Variants of a minibinder against a probable Fe(2+)-trafficking protein

The target, a probable Fe(2+)-trafficking protein from Francisella tularensis subsp. tularensis: MTKVFCKKYHQELDAIPFQPLPGELGKKIHNEISNKAWQAWLAHQTILINEYRLNLIEPKAKEFLKEEMHKFLFEGKEEKPEQFSEI

The starting binder, 92 residues long: SVNSERIAKIIEEIIEEAKKEAPPEISDEDIIFIVYLVAIHHSKDLLELVKKYPPNDPKFEKEKEKLKKKLIKEALKILREGAKRAKAKAAQ

Modelled complex:
């Protein structure tokens, strides 16, 4: 089973079984994002589609989903390597 | 990998076949996007297909076409509904 170093979870995990999107973005995701992170994104994408009643063939809906995907996969918070000491 | 390349070829076949039946106002880019969405949603079925039937297995083409028909039908449903919604919104 193929492994990748997942940029979302910062560890070596199982890869997505095939390139999940066309083009260079799809190659980047396939090389840098685990199947675990991708499945979490797909669940989140479904919530967004339903909550905002997105029509997937509209340019603004696709742009919104692309931005949310990038934030979800690559701009995530690094919650542990540091302890957060607040009350 | 060889299996991911075989799946990529199946996805390309689905895209080309969906182009023939998609509503004429739908762009190739939209067709490609929706086909990938449907394919990744069925990633387990696609992976099992290529693992179970190695290259040149005579059953591969038959089982591939069955799965392709299912995925094309799902993709076209999404595309047609999206086009219908867009037309209804523009008419308001």
């Amino acid at each position: 089973m193929t492994k990748v170093f997942c940029k979302k979870y910062h560890q070596e995990l199982d890869a997505i079984p095939f390139q999940p999107l066309p083009g260079e973005l799809g190659k980047k995701i396939h090389n840098e994002i685990s199947n675990k992170a991708w499945q979490a994104w797909l669940a989140h994408q479904t919530i967004l589609i339903n909550e905002y009643r997105l029509n997937l063939i509209e340019p603004k809906a696709k742009e919104f989903l692309k931005e949310e995907m990038h934030k979800f996969l690559f701009e995530g918070k690094e919650e542990k390597p540091e302890q957060f000491s607040e009350i | 990998s060889v299996n991911s390349e075989r799946i990529a070829k199946i996805i390309e076949e689905i895209i080309e076949e969906a182009k023939k039946e998609a509503p004429p106002e739908i762009s190739d880019e939209d067709i490609i996007f929706i086909v990938y969405l449907v394919a990744i949603h069925h990633s387990k079925d696609l992976l099992e297909l290529v693992k179970k039937y190695p290259p040149n297995d005579p059953k591969f083409e038959k089982e591939k076409e069955k799965l392709k028909k299912k995925l094309i039908k799902e993709a076209l449903k999404i595309l047609r509904e999206g086009a219908k919604r867009a037309k209804a919104k523009a008419a308001q």

At one end of the target's site, a loop displays Pro17, Phe18, Pro20, Leu21 and Pro22. A target helix contributes Trp38, Leu42, Gln45, Thr46 and Ile49, followed by a second loop, Arg53 to Glu58, and then Lys62. The binder meets this surface with three helices. All structures and binding effects described here are computed predictions, not measurements. Each variant mutates the best binder so far, called the incumbent.

Variant 1. Problem: Binder Ile7 rests on target Phe18 and binder Ile34 on target Leu56, while binder Ala86 grazes the second loop. Is I7L/I34G/A86N predicted to hurt or help binding? Solution: It hurts greatly, and the incumbent stays. Leu7 still meets target Phe18 and Asn86 hydrogen-bonds to target Asn55, but Gly34 loses hold of the target. Glycine is a likely culprit, since it removes a nonpolar side chain and tends to loosen helices.

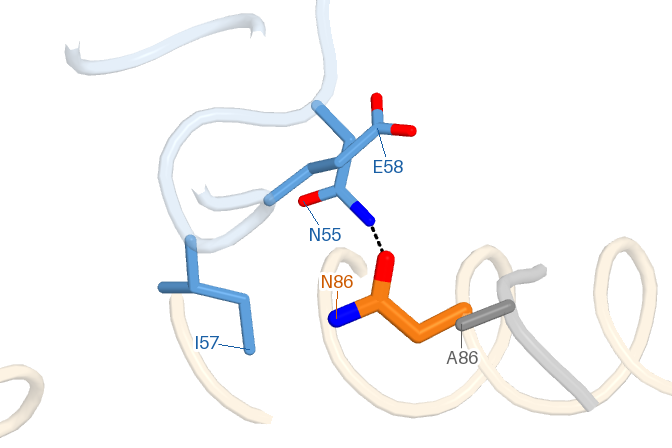
A86N beside target Asn55, Ile57 and Glu58, with the old side chain gray, the new one orange and target residues blue. The close-ups each come from a single predicted structure, whose polar contacts are dashed; the discussion ignores those that don't recur across predictions.

Variant 2. Problem: Ile32, on binder helix 2, lies against target Pro22. Is predicted binding lower or higher after I32K? Solution: Neither; it is essentially the same, and the mutation is not kept. Lys32 also lies against that proline, so the hydrocarbon stem of lysine probably substitutes for isoleucine.

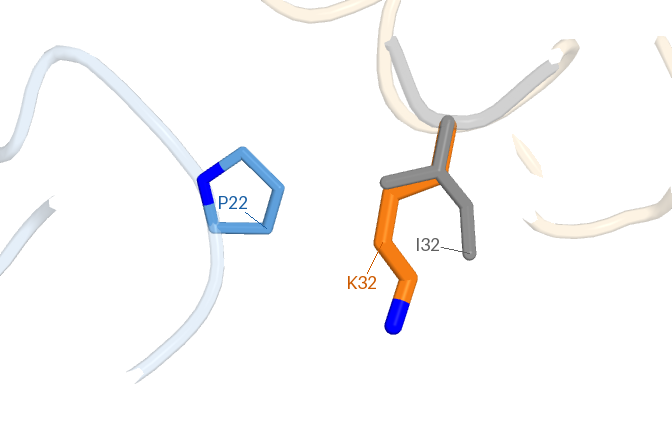
I32K beside target Pro22.

Variant 3. Problem: Binder Ile7 touches target Phe18, and binder Tyr36 covers target Pro20, Leu21 and Pro22. Binder Arg85 hydrogen-bonds to the target backbone at Arg53 and Leu54. Does I7V/Y36I/R85S improve predicted binding? Solution: No, it makes binding far worse and is discarded. The binder cannot be placed reliably, so its new contacts are unknown. Losing an aromatic ring at one loop and hydrogen bonds at the other may release both.

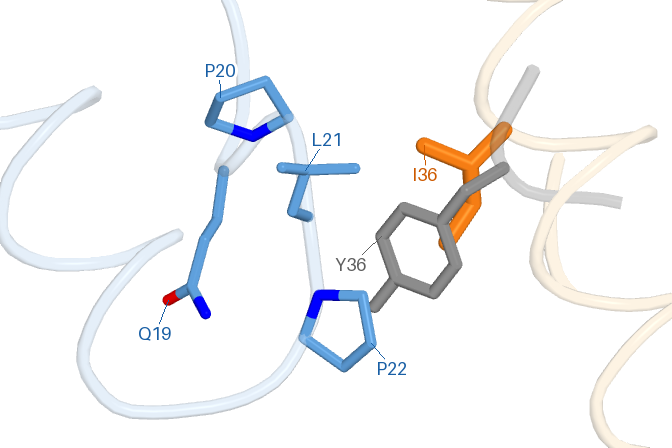
Y36I with target Gln19, Pro20, Leu21 and Pro22.

Variant 4. Problem: On binder helix 2, Glu29 grazes target Lys62, Phe33 leans on that lysine, and Leu47 meets target Pro17. Is E29Q/F33D/L47F predicted to bind worse than the incumbent? Solution: Yes, it is worse, and is dropped. Asp33 forms a salt bridge with target Lys62, while Gln29 and Phe47 only brush target Pro22 and Pro17, respectively. The new charge pair may not repay the lost nonpolar packing.

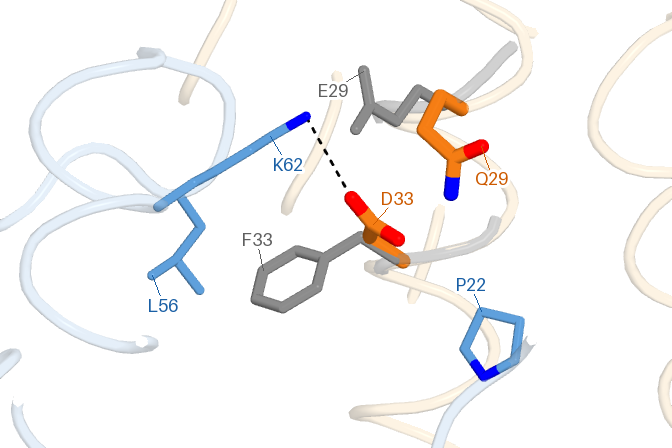
F33D and E29Q with target Pro22, Leu56 and Lys62.

Variant 5. Problem: Binder Phe33, Tyr36 and Leu47 contact target Lys62, the Pro20 to Pro22 stretch and Pro17, respectively. Is F33W/Y36T/L47S expected to hurt or help binding? Solution: It hurts severely, so the incumbent stands. Trp33 reaches target Leu21 and Gln45, Thr36 touches target Phe18 instead of the proline stretch, and Ser47 makes no lasting contact. As in variant 3, losing the tyrosine is a plausible cause, though it is not isolated.

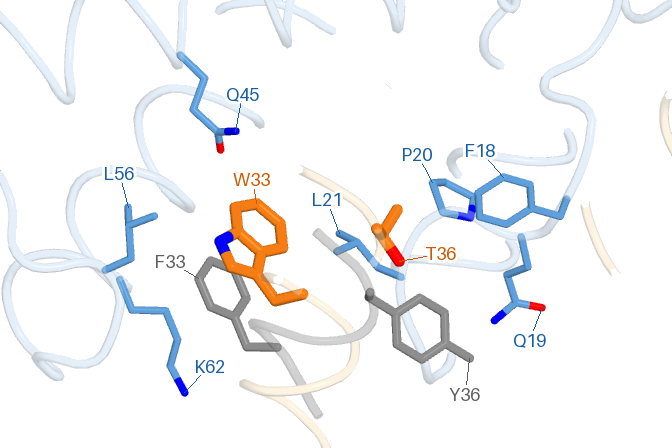
Y36T and F33W with target residues including Phe18, Pro20, Leu21, Gln45 and Lys62.

Variant 6. Problem: Ile34, on binder helix 2, sits against target Leu56. Is computed binding lower or higher after I34D? Solution: Much lower, and isoleucine stays. Asp34 finds no stable partner on the target. A carboxylate is costly to bury beside leucine, and this single mutation suggests that the position needs a nonpolar side chain, which also fits the glycine result.

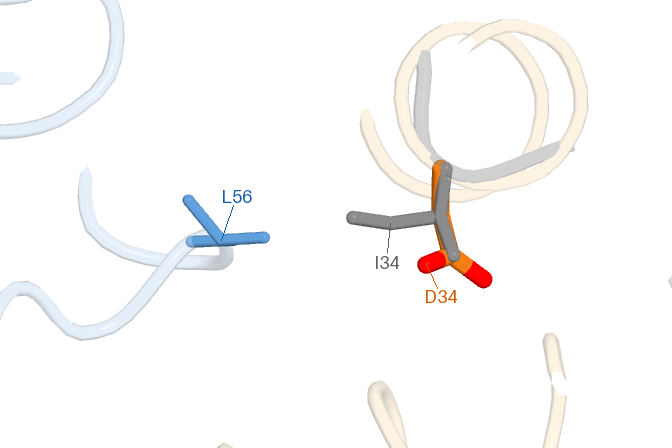
I34D beside target Leu56.

Variant 7. Problem: Binder Leu47 meets target Pro17. On binder helix 3, the Gly82 backbone hydrogen-bonds to target Asn55, and Ala83 skims target Ile57. Does L47I/G82Q/A83Y improve predicted binding? Solution: No, it is roughly neutral and is not adopted. Ile47 keeps the proline contact, Gln82 adds a hydrogen bond to the target's Leu56 backbone, and both Gln82 and Tyr83 touch target Ile57. Contacts lost elsewhere, including those to target Trp38 and Phe18, may offset these gains.

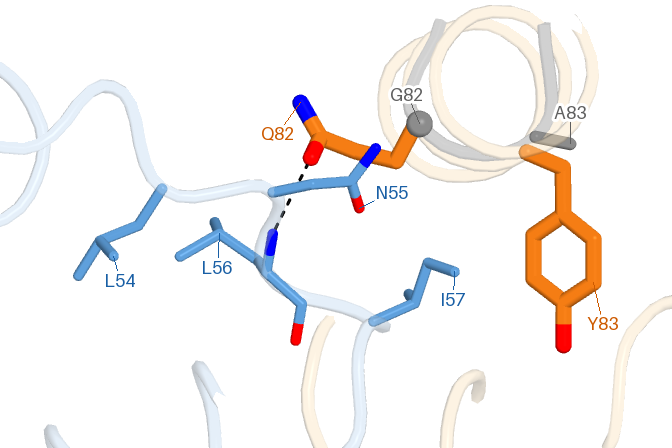
G82Q and A83Y with target Leu54 through Ile57.

Variant 8. Problem: Binder Gly82 engages target Asn55 through its backbone alone. Is G82S predicted to bind worse than the incumbent? Solution: No, it is slightly better and becomes the incumbent. Ser82 keeps the backbone bond, adds a side-chain hydrogen bond to target Asn55 and touches target Ile57. A small hydroxyl group seems to suit the neighboring amide.

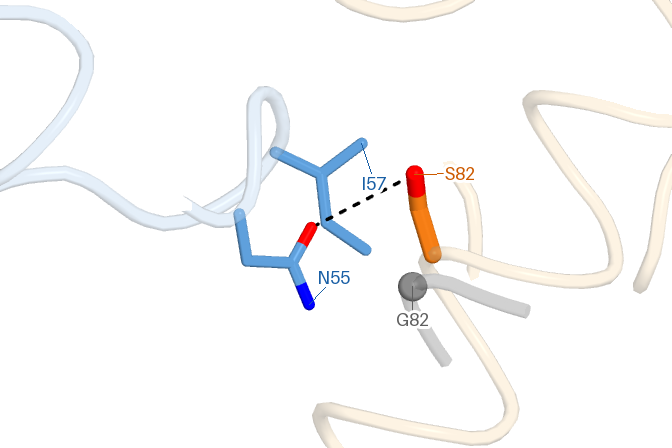
G82S with target Asn55 and Ile57.

Variant 9. Problem: Binder Ile7 touches target Phe18, binder Ile40 nestles among target Phe18, Pro20, Trp38 and Leu42, and binder Arg85 bonds to the second loop's backbone. Is I7W/I40V/R85Y predicted to hurt or help binding? Solution: It hurts badly and is set aside. Trp7 touches target Phe18 and Gln19, but binder Val40 and Ile11 lose that phenylalanine. Tyr85 only brushes the second loop. Disturbed packing, lost hydrogen bonds or both could be responsible.

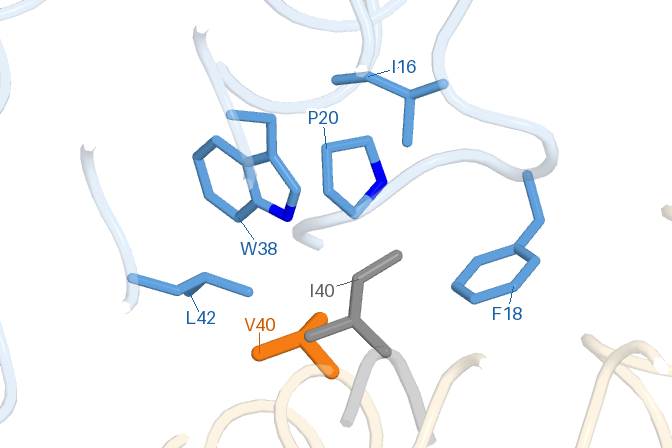
I40V with target Ile16, Phe18, Pro20, Trp38 and Leu42.

Variant 10. Problem: Binder Asp30 touches target Ile57 and forms a salt bridge with target Lys62. Binder Ile32 meets target Pro22, while Pro55, in a binder loop, has no regular partner. Is modelled binding lower or higher after D30N/I32T/P55A? Solution: Neither; it is about the same, and the incumbent remains. Asn30 hydrogen-bonds to target Lys62 and the target's Ile57 backbone, perhaps compensating for the salt bridge. Thr32 retains the proline contact, and Ala55 stays off the interface.

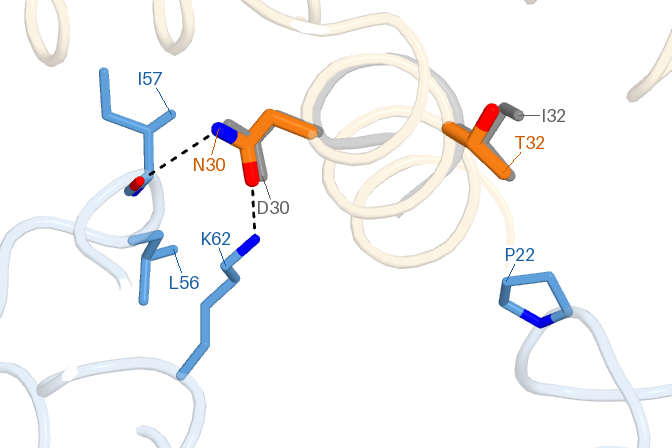
D30N and I32T with target Pro22, Leu56, Ile57 and Lys62.

Variant 11. Problem: Binder Pro24 makes no lasting target contact, binder Lys51 grazes target Met1, and binder Ser82 engages target Asn55 and Ile57. Does P24K/K51E/S82G improve predicted binding? Solution: No, it is roughly neutral, so the incumbent keeps Ser82. Neither Lys24 nor Glu51 settles on the target, and Gly82 retains only its backbone bond. Serine's extra contacts appear to be worth little, consistent with its slight earlier gain.

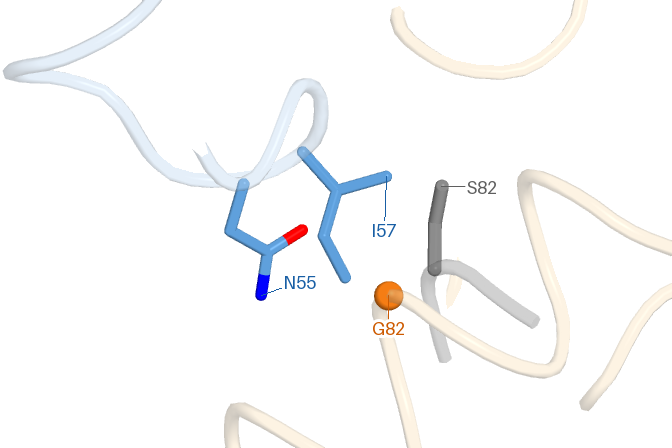
S82G with target Asn55 and Ile57.

Variant 12. Problem: Lys59, on binder helix 3, has no persistent contact with the target. Is K59Q expected to bind worse than the incumbent? Solution: No, it is about equivalent, and is not carried forward. Gln59 has no target partner either, which probably explains why exchanging these polar side chains matters so little.

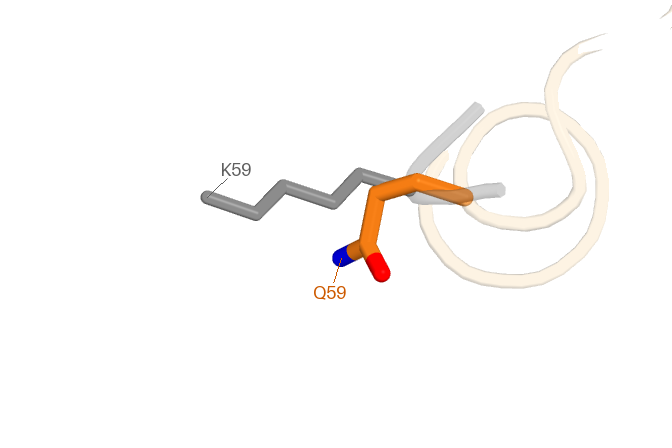
K59Q, with no target residue near enough to draw.

Variant 13. Problem: Ile11, on binder helix 1, rests on target Phe18. Is I11F predicted to hurt or help binding? Solution: It hurts greatly, and the incumbent holds. Phe11 still meets the target's ring, but binder Ile26 loses target Ile57 and binder Ile32 loses target Pro22, while some other contacts appear. The bulkier side chain may shift how the binder sits, although the contacts do not clearly explain so large a loss.

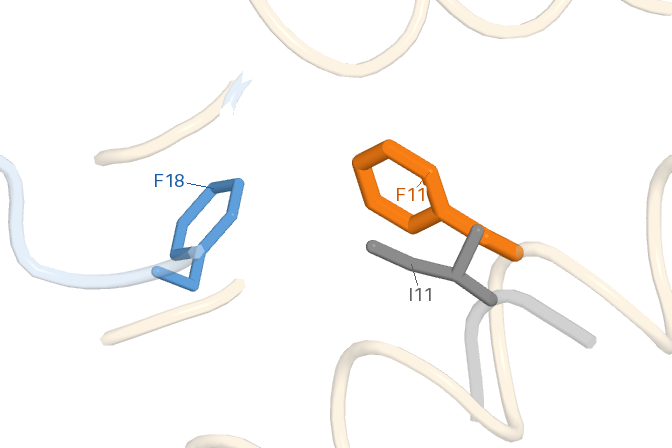
I11F beside target Phe18.

Variant 14. Problem: Take binder Ile11 against target Phe18 again. Is computed binding lower or higher after I11L? Solution: Neither; it is essentially unchanged, and Ile11 stays. Leu11 preserves the contact. Together with the phenylalanine result, this suggests room for a medium aliphatic side chain but not an aromatic ring.

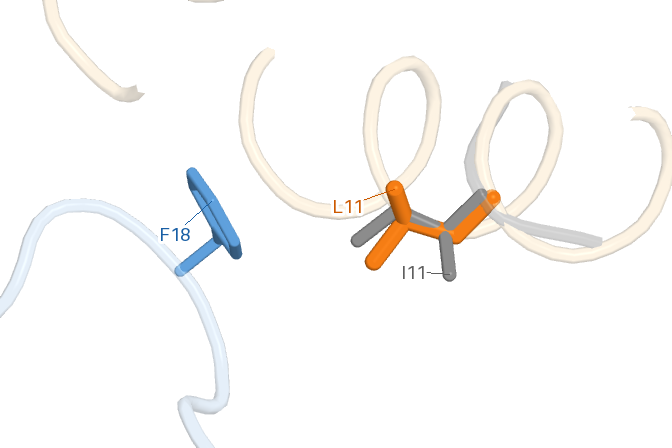
I11L beside target Phe18.

Variant 15. Problem: On binder helix 2, Leu37 only skims target Leu42, Gln45 and Leu56, and His41 has no steady partner. Binder Ser82 engages target Asn55 and Ile57. Does L37F/H41Y/S82G improve predicted binding? Solution: Yes, and all three mutations enter the incumbent. Phe37 presses against target Ile49 and Leu56. Tyr41 lies on target Leu42 and hydrogen-bonds to its backbone and to target Gln45 and Thr46. Gly82 keeps just its backbone bond. Since glycine is slightly poorer there in isolation, the gain probably comes from one or both larger rings reaching the target helix.

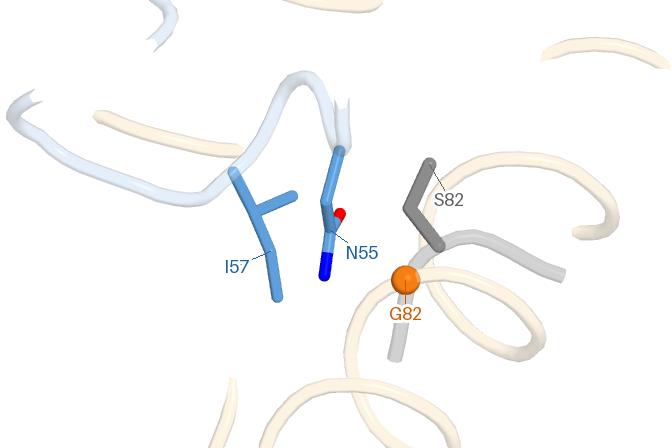
S82G beside target Asn55 and Ile57.

Variant 16. Problem: Binder Ile34 now touches target Leu56 and Ile57, binder Tyr36 covers target Pro20 to Pro22, and binder Arg85 bonds to the second loop's backbone. Is I34F/Y36I/R85N predicted to bind worse than the incumbent? Solution: Yes, far worse, and it is discarded. No dependable bound arrangement emerges from which to read contacts. Variant 3 also replaces both Tyr36 and Arg85 with the same result, suggesting a shared cause, though Phe34 may add crowding.

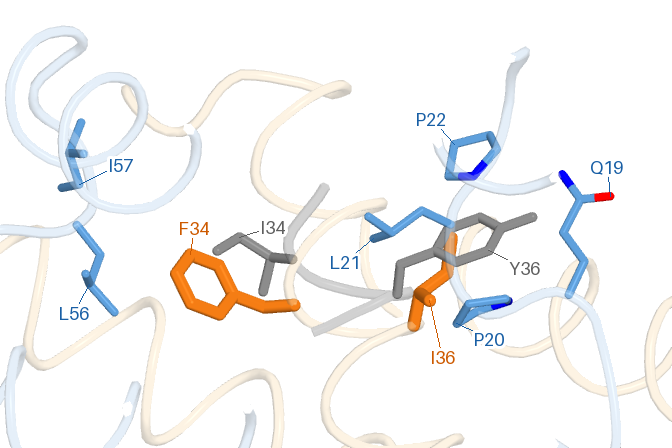
Y36I and I34F with target Gln19 through Pro22, Leu56 and Ile57.

Variant 17. Problem: Binder Asp30 contacts target Ile57 and Lys62, binder Ile40 sits among target Phe18, Pro20, Trp38 and Leu42, and binder Ala83 grazes target Ile57. Is D30N/I40N/A83L expected to hurt or help binding? Solution: It helps, and becomes the incumbent. Asn40 keeps isoleucine's neighbors while adding hydrogen bonds to target Trp38 and the target's Pro20 backbone. Asn30 bonds as in variant 10, Leu83 makes only glancing contact, and binder Lys89 loses a salt bridge to target Glu58. Asn40 is the likeliest contributor, since its amide can satisfy polar groups in a largely nonpolar pocket, but no variant isolates it.

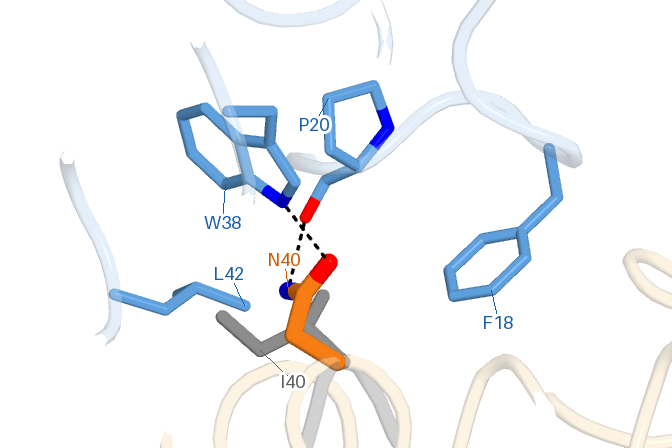
I40N with target Phe18, Pro20, Trp38 and Leu42.

Variant 17 is the best design overall. It differs from the start by D30N/L37F/I40N/H41Y/A83L and is predicted to bind far better, with a confidently modelled interface.

Its sequence: SVNSERIAKIIEEIIEEAKKEAPPEISDENIIFIVYFVANYHSKDLLELVKKYPPNDPKFEKEKEKLKKKLIKEALKILREGLKRAKAKAAQ

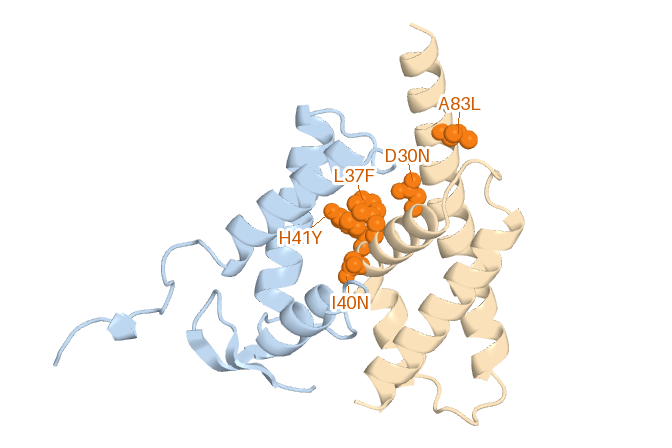
The final complex, with the target pale blue, the binder pale orange and side chains that differ from the start as orange spheres.

What does this target want from a binder? The predictions favor an interface carried mainly by binder helix 2. There, they favor an aliphatic Ile34 against target Leu56 and an aromatic Tyr36 across target Pro20 to Pro22. They also favor side chains that reach the target helix: Phe37 against target Ile49, Tyr41 bonding to target Gln45 and Thr46, and Asn40 linking target Trp38 with the target's Pro20 backbone. On the flanks, they favor a medium aliphatic residue at binder position 11 against target Phe18, and binder Arg85 bonding to the second loop's backbone. The support for binder positions 36, 37, 40, 41 and 85 comes only from combined mutations.

Binder positions 30, 32 and 82 appear more forgiving, accepting aspartate or asparagine at 30, isoleucine, lysine or threonine at 32, and glycine, serine or glutamine at 82. The predictions disfavor phenylalanine at binder position 11, aspartate and probably glycine at 34, and combinations that give up Tyr36 or Arg85.